Q: What chemical problem does this site pose?

A: The target, a phage tail assembly protein from Desulfovibrionaceae, offers a helix where greasy side chains sit among acidic ones, flanked by a strand and by loops bearing positive charges. A binder has to cover the greasy parts while accommodating both kinds of charge. All structures and binding outcomes here are computer predictions, not measurements.

Q: The target sequence is: MAKNKRITTIELSEPITVGDKEVSQLTMRRCLVRDRIEAQRAAGPDATPGEVEVTLFGLLCDIPSEDLLDMPDGDYELLVEAYLFLKASPRQAPRQEGESQS

The starting minibinder is: SLAREMARRLRELRRAAPGMDREEVRAAFREFMRNLADAYENSDEMSDEEFEELVTEAFRMLREALEEIARNQ

This is the structural model for those sequences.
Amino acid sequence: MAKNKRITTIELSEPITVGDKEVSQLTMRRCLVRDRIEAQRAAGPDATPGEVEVTLFGLLCDIPSEDLLDMPDGDYELLVEAYLFLKASPRQAPRQEGESQS
Amino acid sequence: SLAREMARRLRELRRAAPGMDREEVRAAFREFMRNLADAYENSDEMSDEEFEELVTEAFRMLREALEEIARNQ
């Protein structure tokens, strides 16, 4: 699988409203540098790190970030874990000897 | 098979989770997910469908474990 196209579906403990429909699951894609830049731009120069993060997750799930604000905090934790999962590079293929180089 | 081995590890994690706190469950979940992704990327033994099913089951386990921990605290 191409790592840049990996996606994850997250089942929510309770639905959220997106537009005119209720959504019980979200699909998150892997974050690219472009997404990070766009999230910072969209959140604005005075945004807190939390506001930038919610903005980024909205981009990655292809929904308005404001629709994430009403989700239970426990469901938001699932999005954090999905983000970290998608961000990580696989280990089993030998990397450069860079584990010791940094 | 590789998918069955990963499913076995997930069942072991699910059984162990009630004895863990929030930090332990999240750490164990992250390690499982990392190993699952590594196995999928480095072998042809696991189909896309098997991989996605294991990912879905792992997130379901995490949600249930965190809900149970919150209920008992």

With that as the running best, what do the binder replacements R22→L and R34→T do?

A: The predicted effect is neutral, so the running best stays. Position 22, on the binder's second helix, loses its salt bridge to target E77. T34 still touches target R91 without bringing a like charge near it, but binder D38 loses its salt bridge to R91. Gains and losses may cancel.

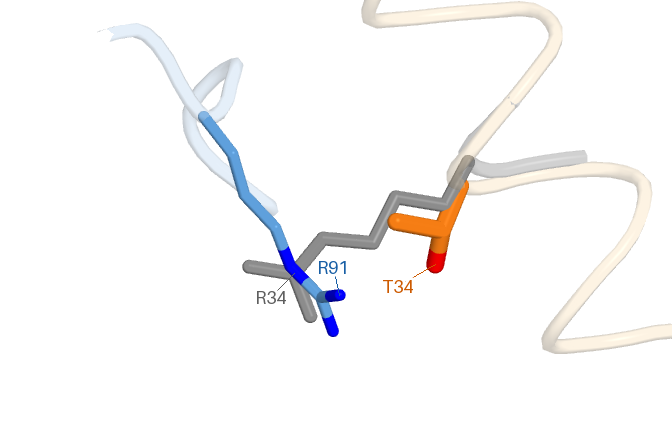
R34→T beside target R91, with the old side chain in gray, the new one in orange and target residues in blue. Only one of the repeated predictions is pictured each time, with dashes for its possible hydrogen bonds; the text counts only contacts that most of the models share.

Q: What about A39→L with L62→E?

A: The predicted effect is strongly negative, and no reliable pose emerges. A39 had no steady target contact, whereas L62, on the third helix, lay against target L78 and E81. A carboxylate probably suits neither a leucine nor another acid, though L39 could contribute.

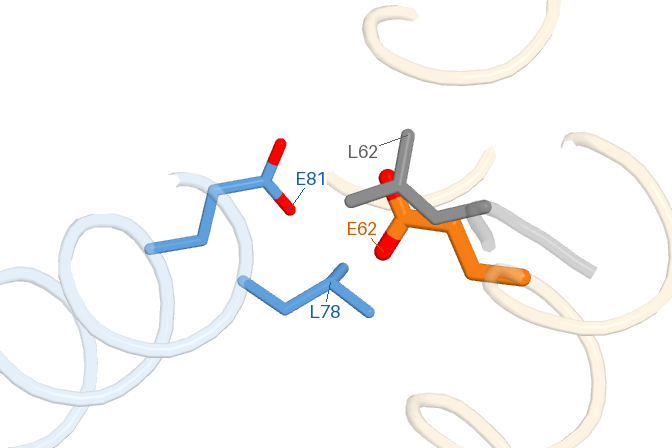
L62→E with target L78 and E81.

Q: And F59→L with R63→M?

A: This mutant has a large negative predicted effect, with its placement uncertain. On the third helix, F59 covered target T8, E81 and A82, while R63 paired with target E11 and rested on S13 and L78. Leucine offers less surface and methionine no charge, so either could be responsible.

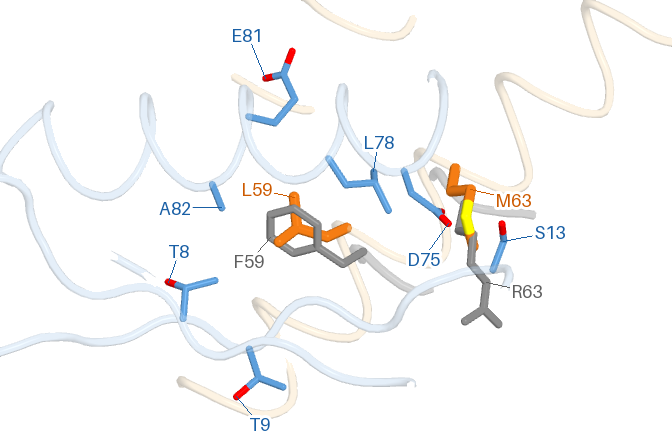
F59→L and R63→M with target T8, S13, L78, E81 and A82.

Q: How does R30→N with R63→Y fare?

A: The prediction is sharply negative, without a dependable pose. Binder R30 touched target L84 and formed a salt bridge with E81, as R63 did with E11. Neutral replacements plausibly leave those acids short of partners.

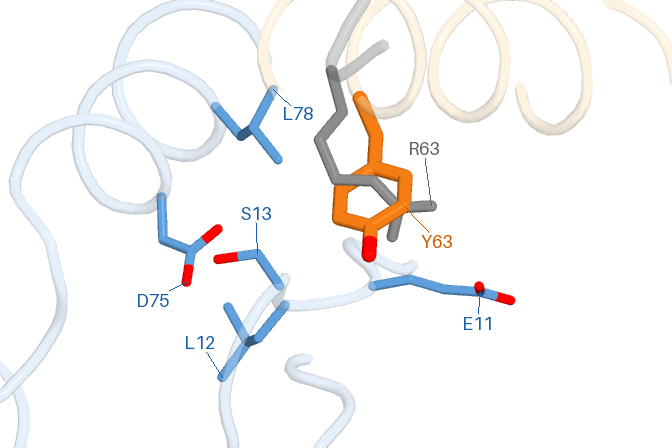
R63→Y with target E11, S13 and L78.

Q: What comes of E31→D with M33→L?

A: The predicted effect is positive, and this mutant becomes the running best. On the second helix, D31 gives up the salt bridge to target R91, while L33 keeps methionine's contact with target F85. Binder F59 now also reaches target I10 and F85, and R63 hydrogen-bonds to the E11 backbone, although F29 and R30 stop packing against target E81. The less flexible leucine may seat the helices better, but neither replacement is isolated.

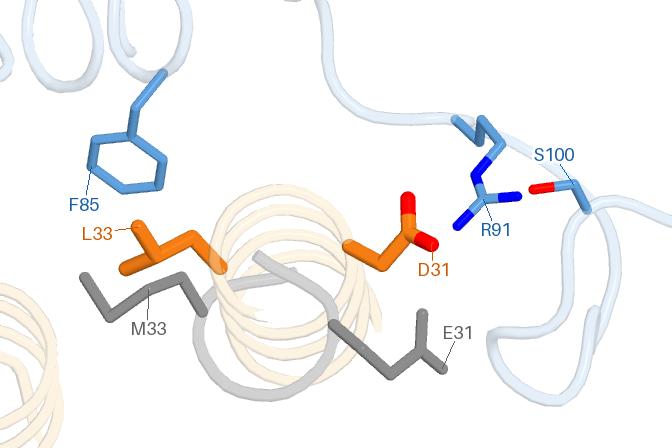
M33→L and E31→D with target F85 and R91.

Q: On that background, what about R26→S with D38→N?

A: A large negative effect is predicted. S26 trades arginine's packing and salt bridge at target E81 for a hydrogen bond to E77. Binder D38 held target R91 by both charge and a backbone hydrogen bond; N38 makes no steady contact, and binder R34 also lets go of target S89 and R91. The second helix appears loosened at both ends.

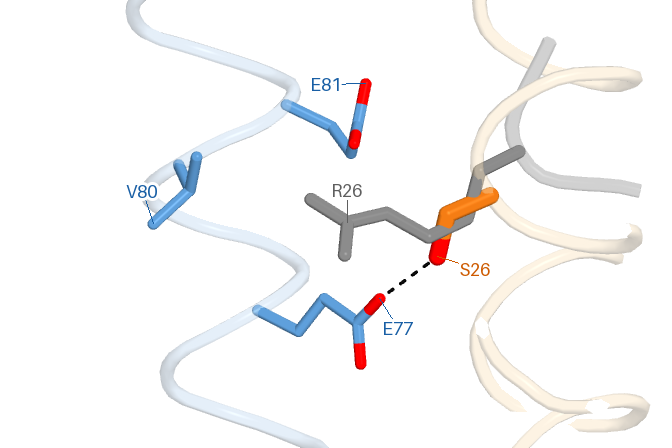
R26→S with target E77 and E81.

Q: And D38→E with F59→L?

A: Here the predicted effect is heavily negative. E38 keeps the charge yet only grazes target R91, suggesting that length matters. L59 merely brushes the patch that phenylalanine covered, including target T8, I10 and A82. A new contact between binder A37 and target F85 does not make up the difference.

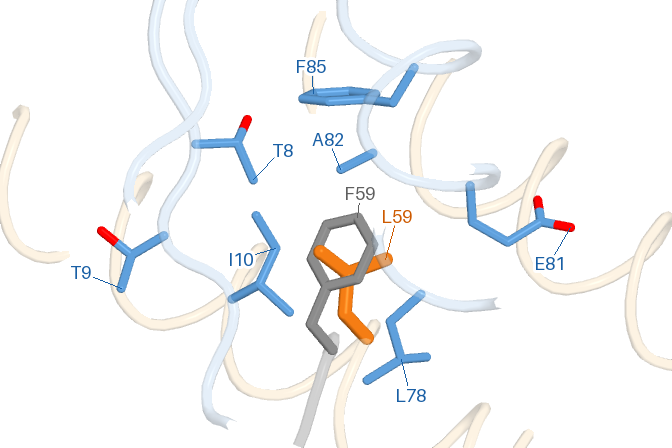
F59→L with target T8, I10, E81, A82 and F85.

Q: What happens with D38→N and R63→W?

A: The effect on predicted binding is strongly negative. N38 again loses target R91, and binder R34 its loop contacts. W63 still lies on target S13 and L78 but lacks the hydrogen bond to the E11 backbone, so bulk apparently cannot stand in for the lost polar contacts.

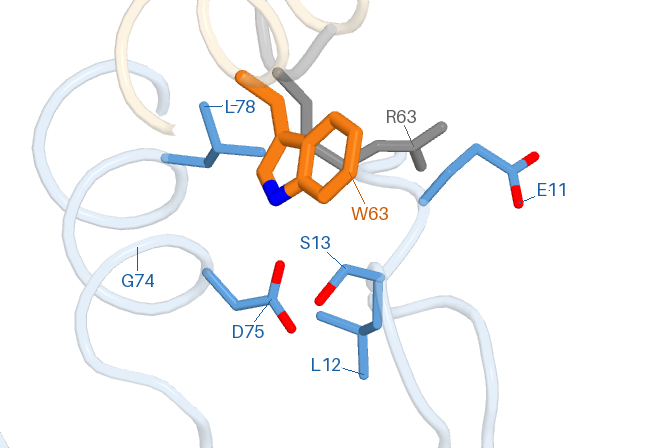
R63→W with target E11, S13 and L78.

Q: How about R26→Q with S43→D?

A: The predicted effect is negative. Shorter and uncharged, Q26 scarcely reaches target E81, and binder R63 loses its hydrogen bond to the target backbone. Position 43, in a loop, has no steady target contact either way, making the lost salt bridge the likelier cause.

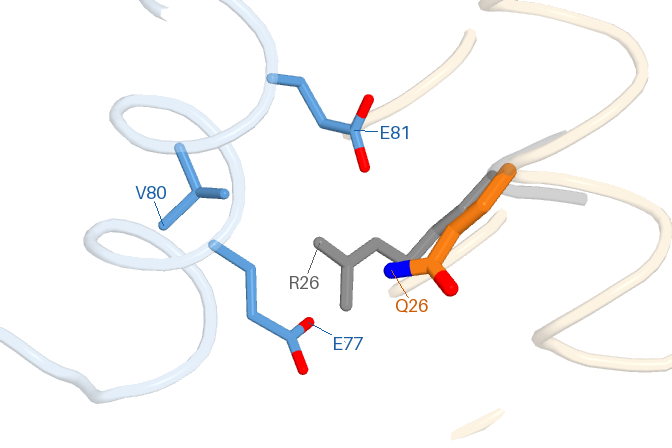
R26→Q with target E77 and E81.

Q: What do N35→R and F59→Q give?

A: They give a large negative predicted effect and no trustworthy pose. Binder N35 hydrogen-bonded to target R91, which an arginine could repel. Q59 puts a polar amide where a ring met target I10, A82 and F85, probably a poor match.

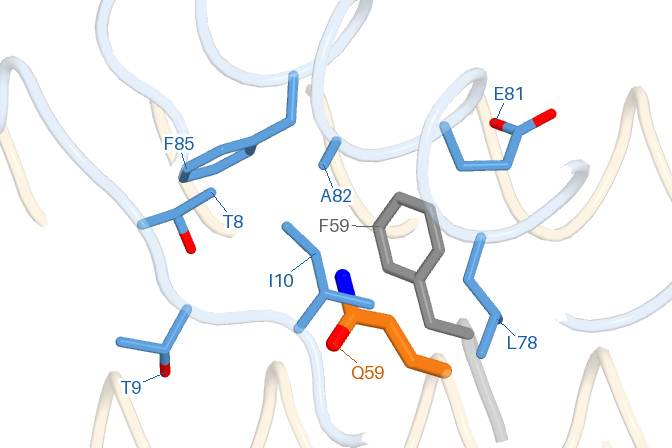
F59→Q with target T8, I10, A82 and F85.

Q: And R26→Q with F59→Y?

A: The prediction is steeply negative, with the binder's position unresolved. Q26 cannot form the salt bridge to target E81, but its pairing with S43→D cost less. That casts suspicion on tyrosine, whose hydroxyl may lack room or a partner where F59 sat.

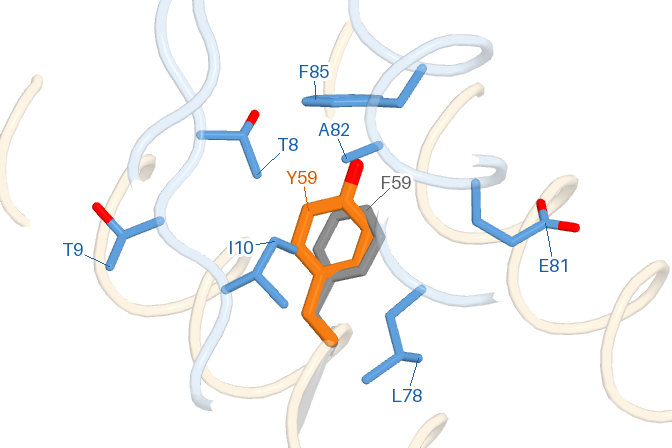
F59→Y, laid onto the earlier design's pose, with target T8, I10, E81, A82 and F85.

Q: What about A37→I with L62→H?

A: For this pair the predicted effect is strongly negative, and no convincing pose is found. Binder A37 lay just within reach of target R6 and F85, where isoleucine might crowd. Histidine, like glutamate earlier, is more polar than L62 and may cover target L78 poorly.

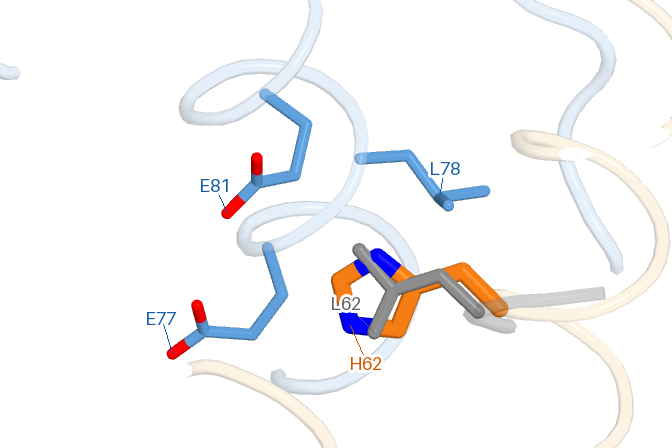
L62→H with target L78 and E81.

Q: How do R30→K and R34→H fare?

A: Their predicted effect is large and negative. Though still positive, K30 holds neither target E81 nor L84. H34 loses the hydrogen bond to the target's S89 backbone and only skims A88 and R91, while binder N35, D38 and N42 lose polar links to R91. Arginine's reach and hydrogen bonding may matter beyond charge, although T34 was tolerated alongside L22 in the starting design.

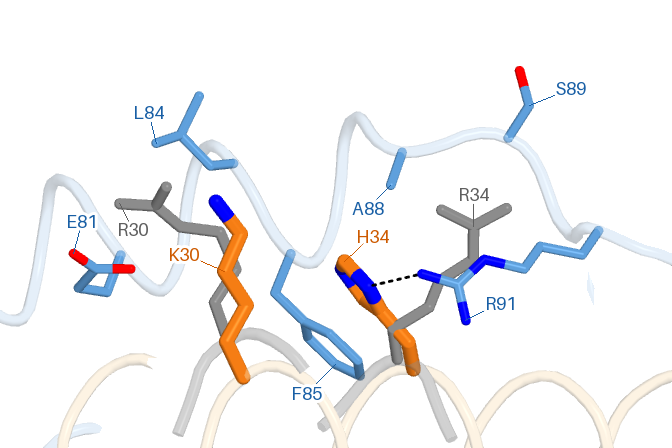
R30→K and R34→H with target E81, L84, A88, S89 and R91.

Q: What follows from V55→G with L66→R?

A: A positive effect is predicted, making this the running best. On the third helix, L66 hardly touched target E77. R66 forms a salt bridge with it, hydrogen-bonds to the target's G74 backbone and lies along G74 and L78. G55 gives up valine's contact with target F85, but binder L36 and A37 now meet that ring, and E41 reaches target R6. A few contacts go, including binder F59 with target I10. Arginine is the apparent gain, though glycine may allow a closer fit.

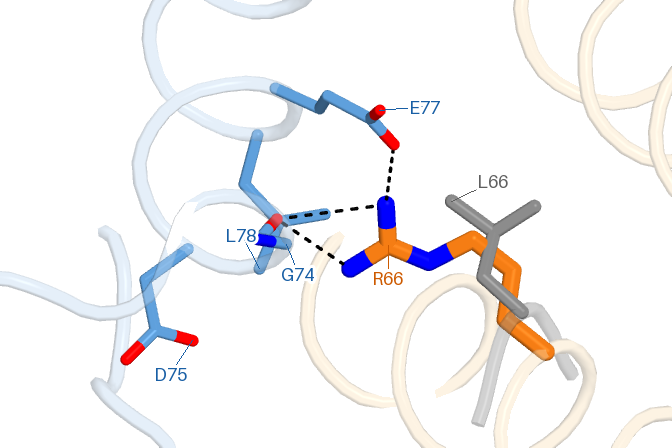
L66→R with target G74, E77 and L78.

Q: From there, what about E41→D with E52→D?

A: The predicted effect is negative. Binder D41 keeps the salt bridge to target R6 and the contact with P90, but no longer packs against K3 or R6. On the third helix, D52 falls almost out of reach of target I7. Glutamate's extra carbon seems to supply useful packing.

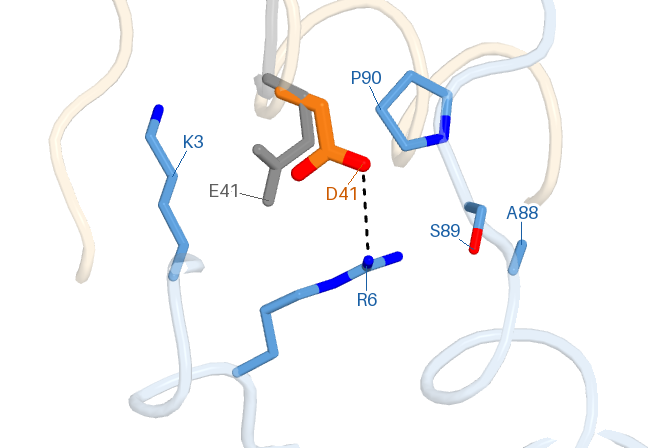
E41→D with target K3, R6 and P90.

Q: And D31→E with E52→D?

A: This too comes out negative in the prediction. Position 31 has no steady target contact with either acid. D52 again only brushes target I7, and binder E41 stops packing on target R6. Since both mutants share E52→D, it is the natural suspect, though it never appears alone.

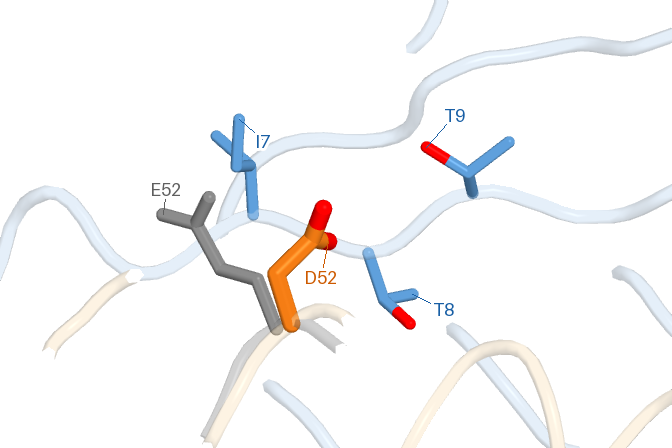
E52→D with target I7, T8 and T9.

Q: Which design is best overall?

A: The one carrying E31→D, M33→L, V55→G and L66→R, with a confidently modelled interface and better predicted binding than the start: SLAREMARRLRELRRAAPGMDREEVRAAFRDFLRNLADAYENSDEMSDEEFEELGTEAFRMLREAREEIARNQ

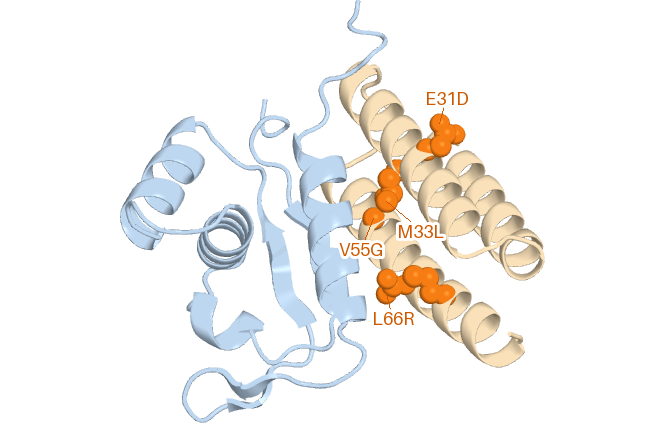
The final complex, with the target in pale blue, the binder in pale orange and side chains that differ from the start as orange spheres.

Q: What does this target want from a binder?

A: The predictions favor a hydrophobic center: binder F59 against target T8, A82 and F85, L62 on target L78, and L33, L36 and A37 around target F85. Beside it they favor arginines, with binder R26 and R30 at target E81, R66 at E77 and G74, and R63 along the E11 backbone. Binder R22 looks more dispensable. Toward the basic loops they favor acids of the right length, D38 for target R91 and E41 for R6, with binder R34 bonding to the S89 backbone and E52 reaching target I7.

They disfavor smaller or more polar residues at binder position 59, polar ones at 62, replacing the arginines at 26, 30 or 63, changing D38 and shortening E52. Because the replacements come in pairs, these single-position preferences remain inferences.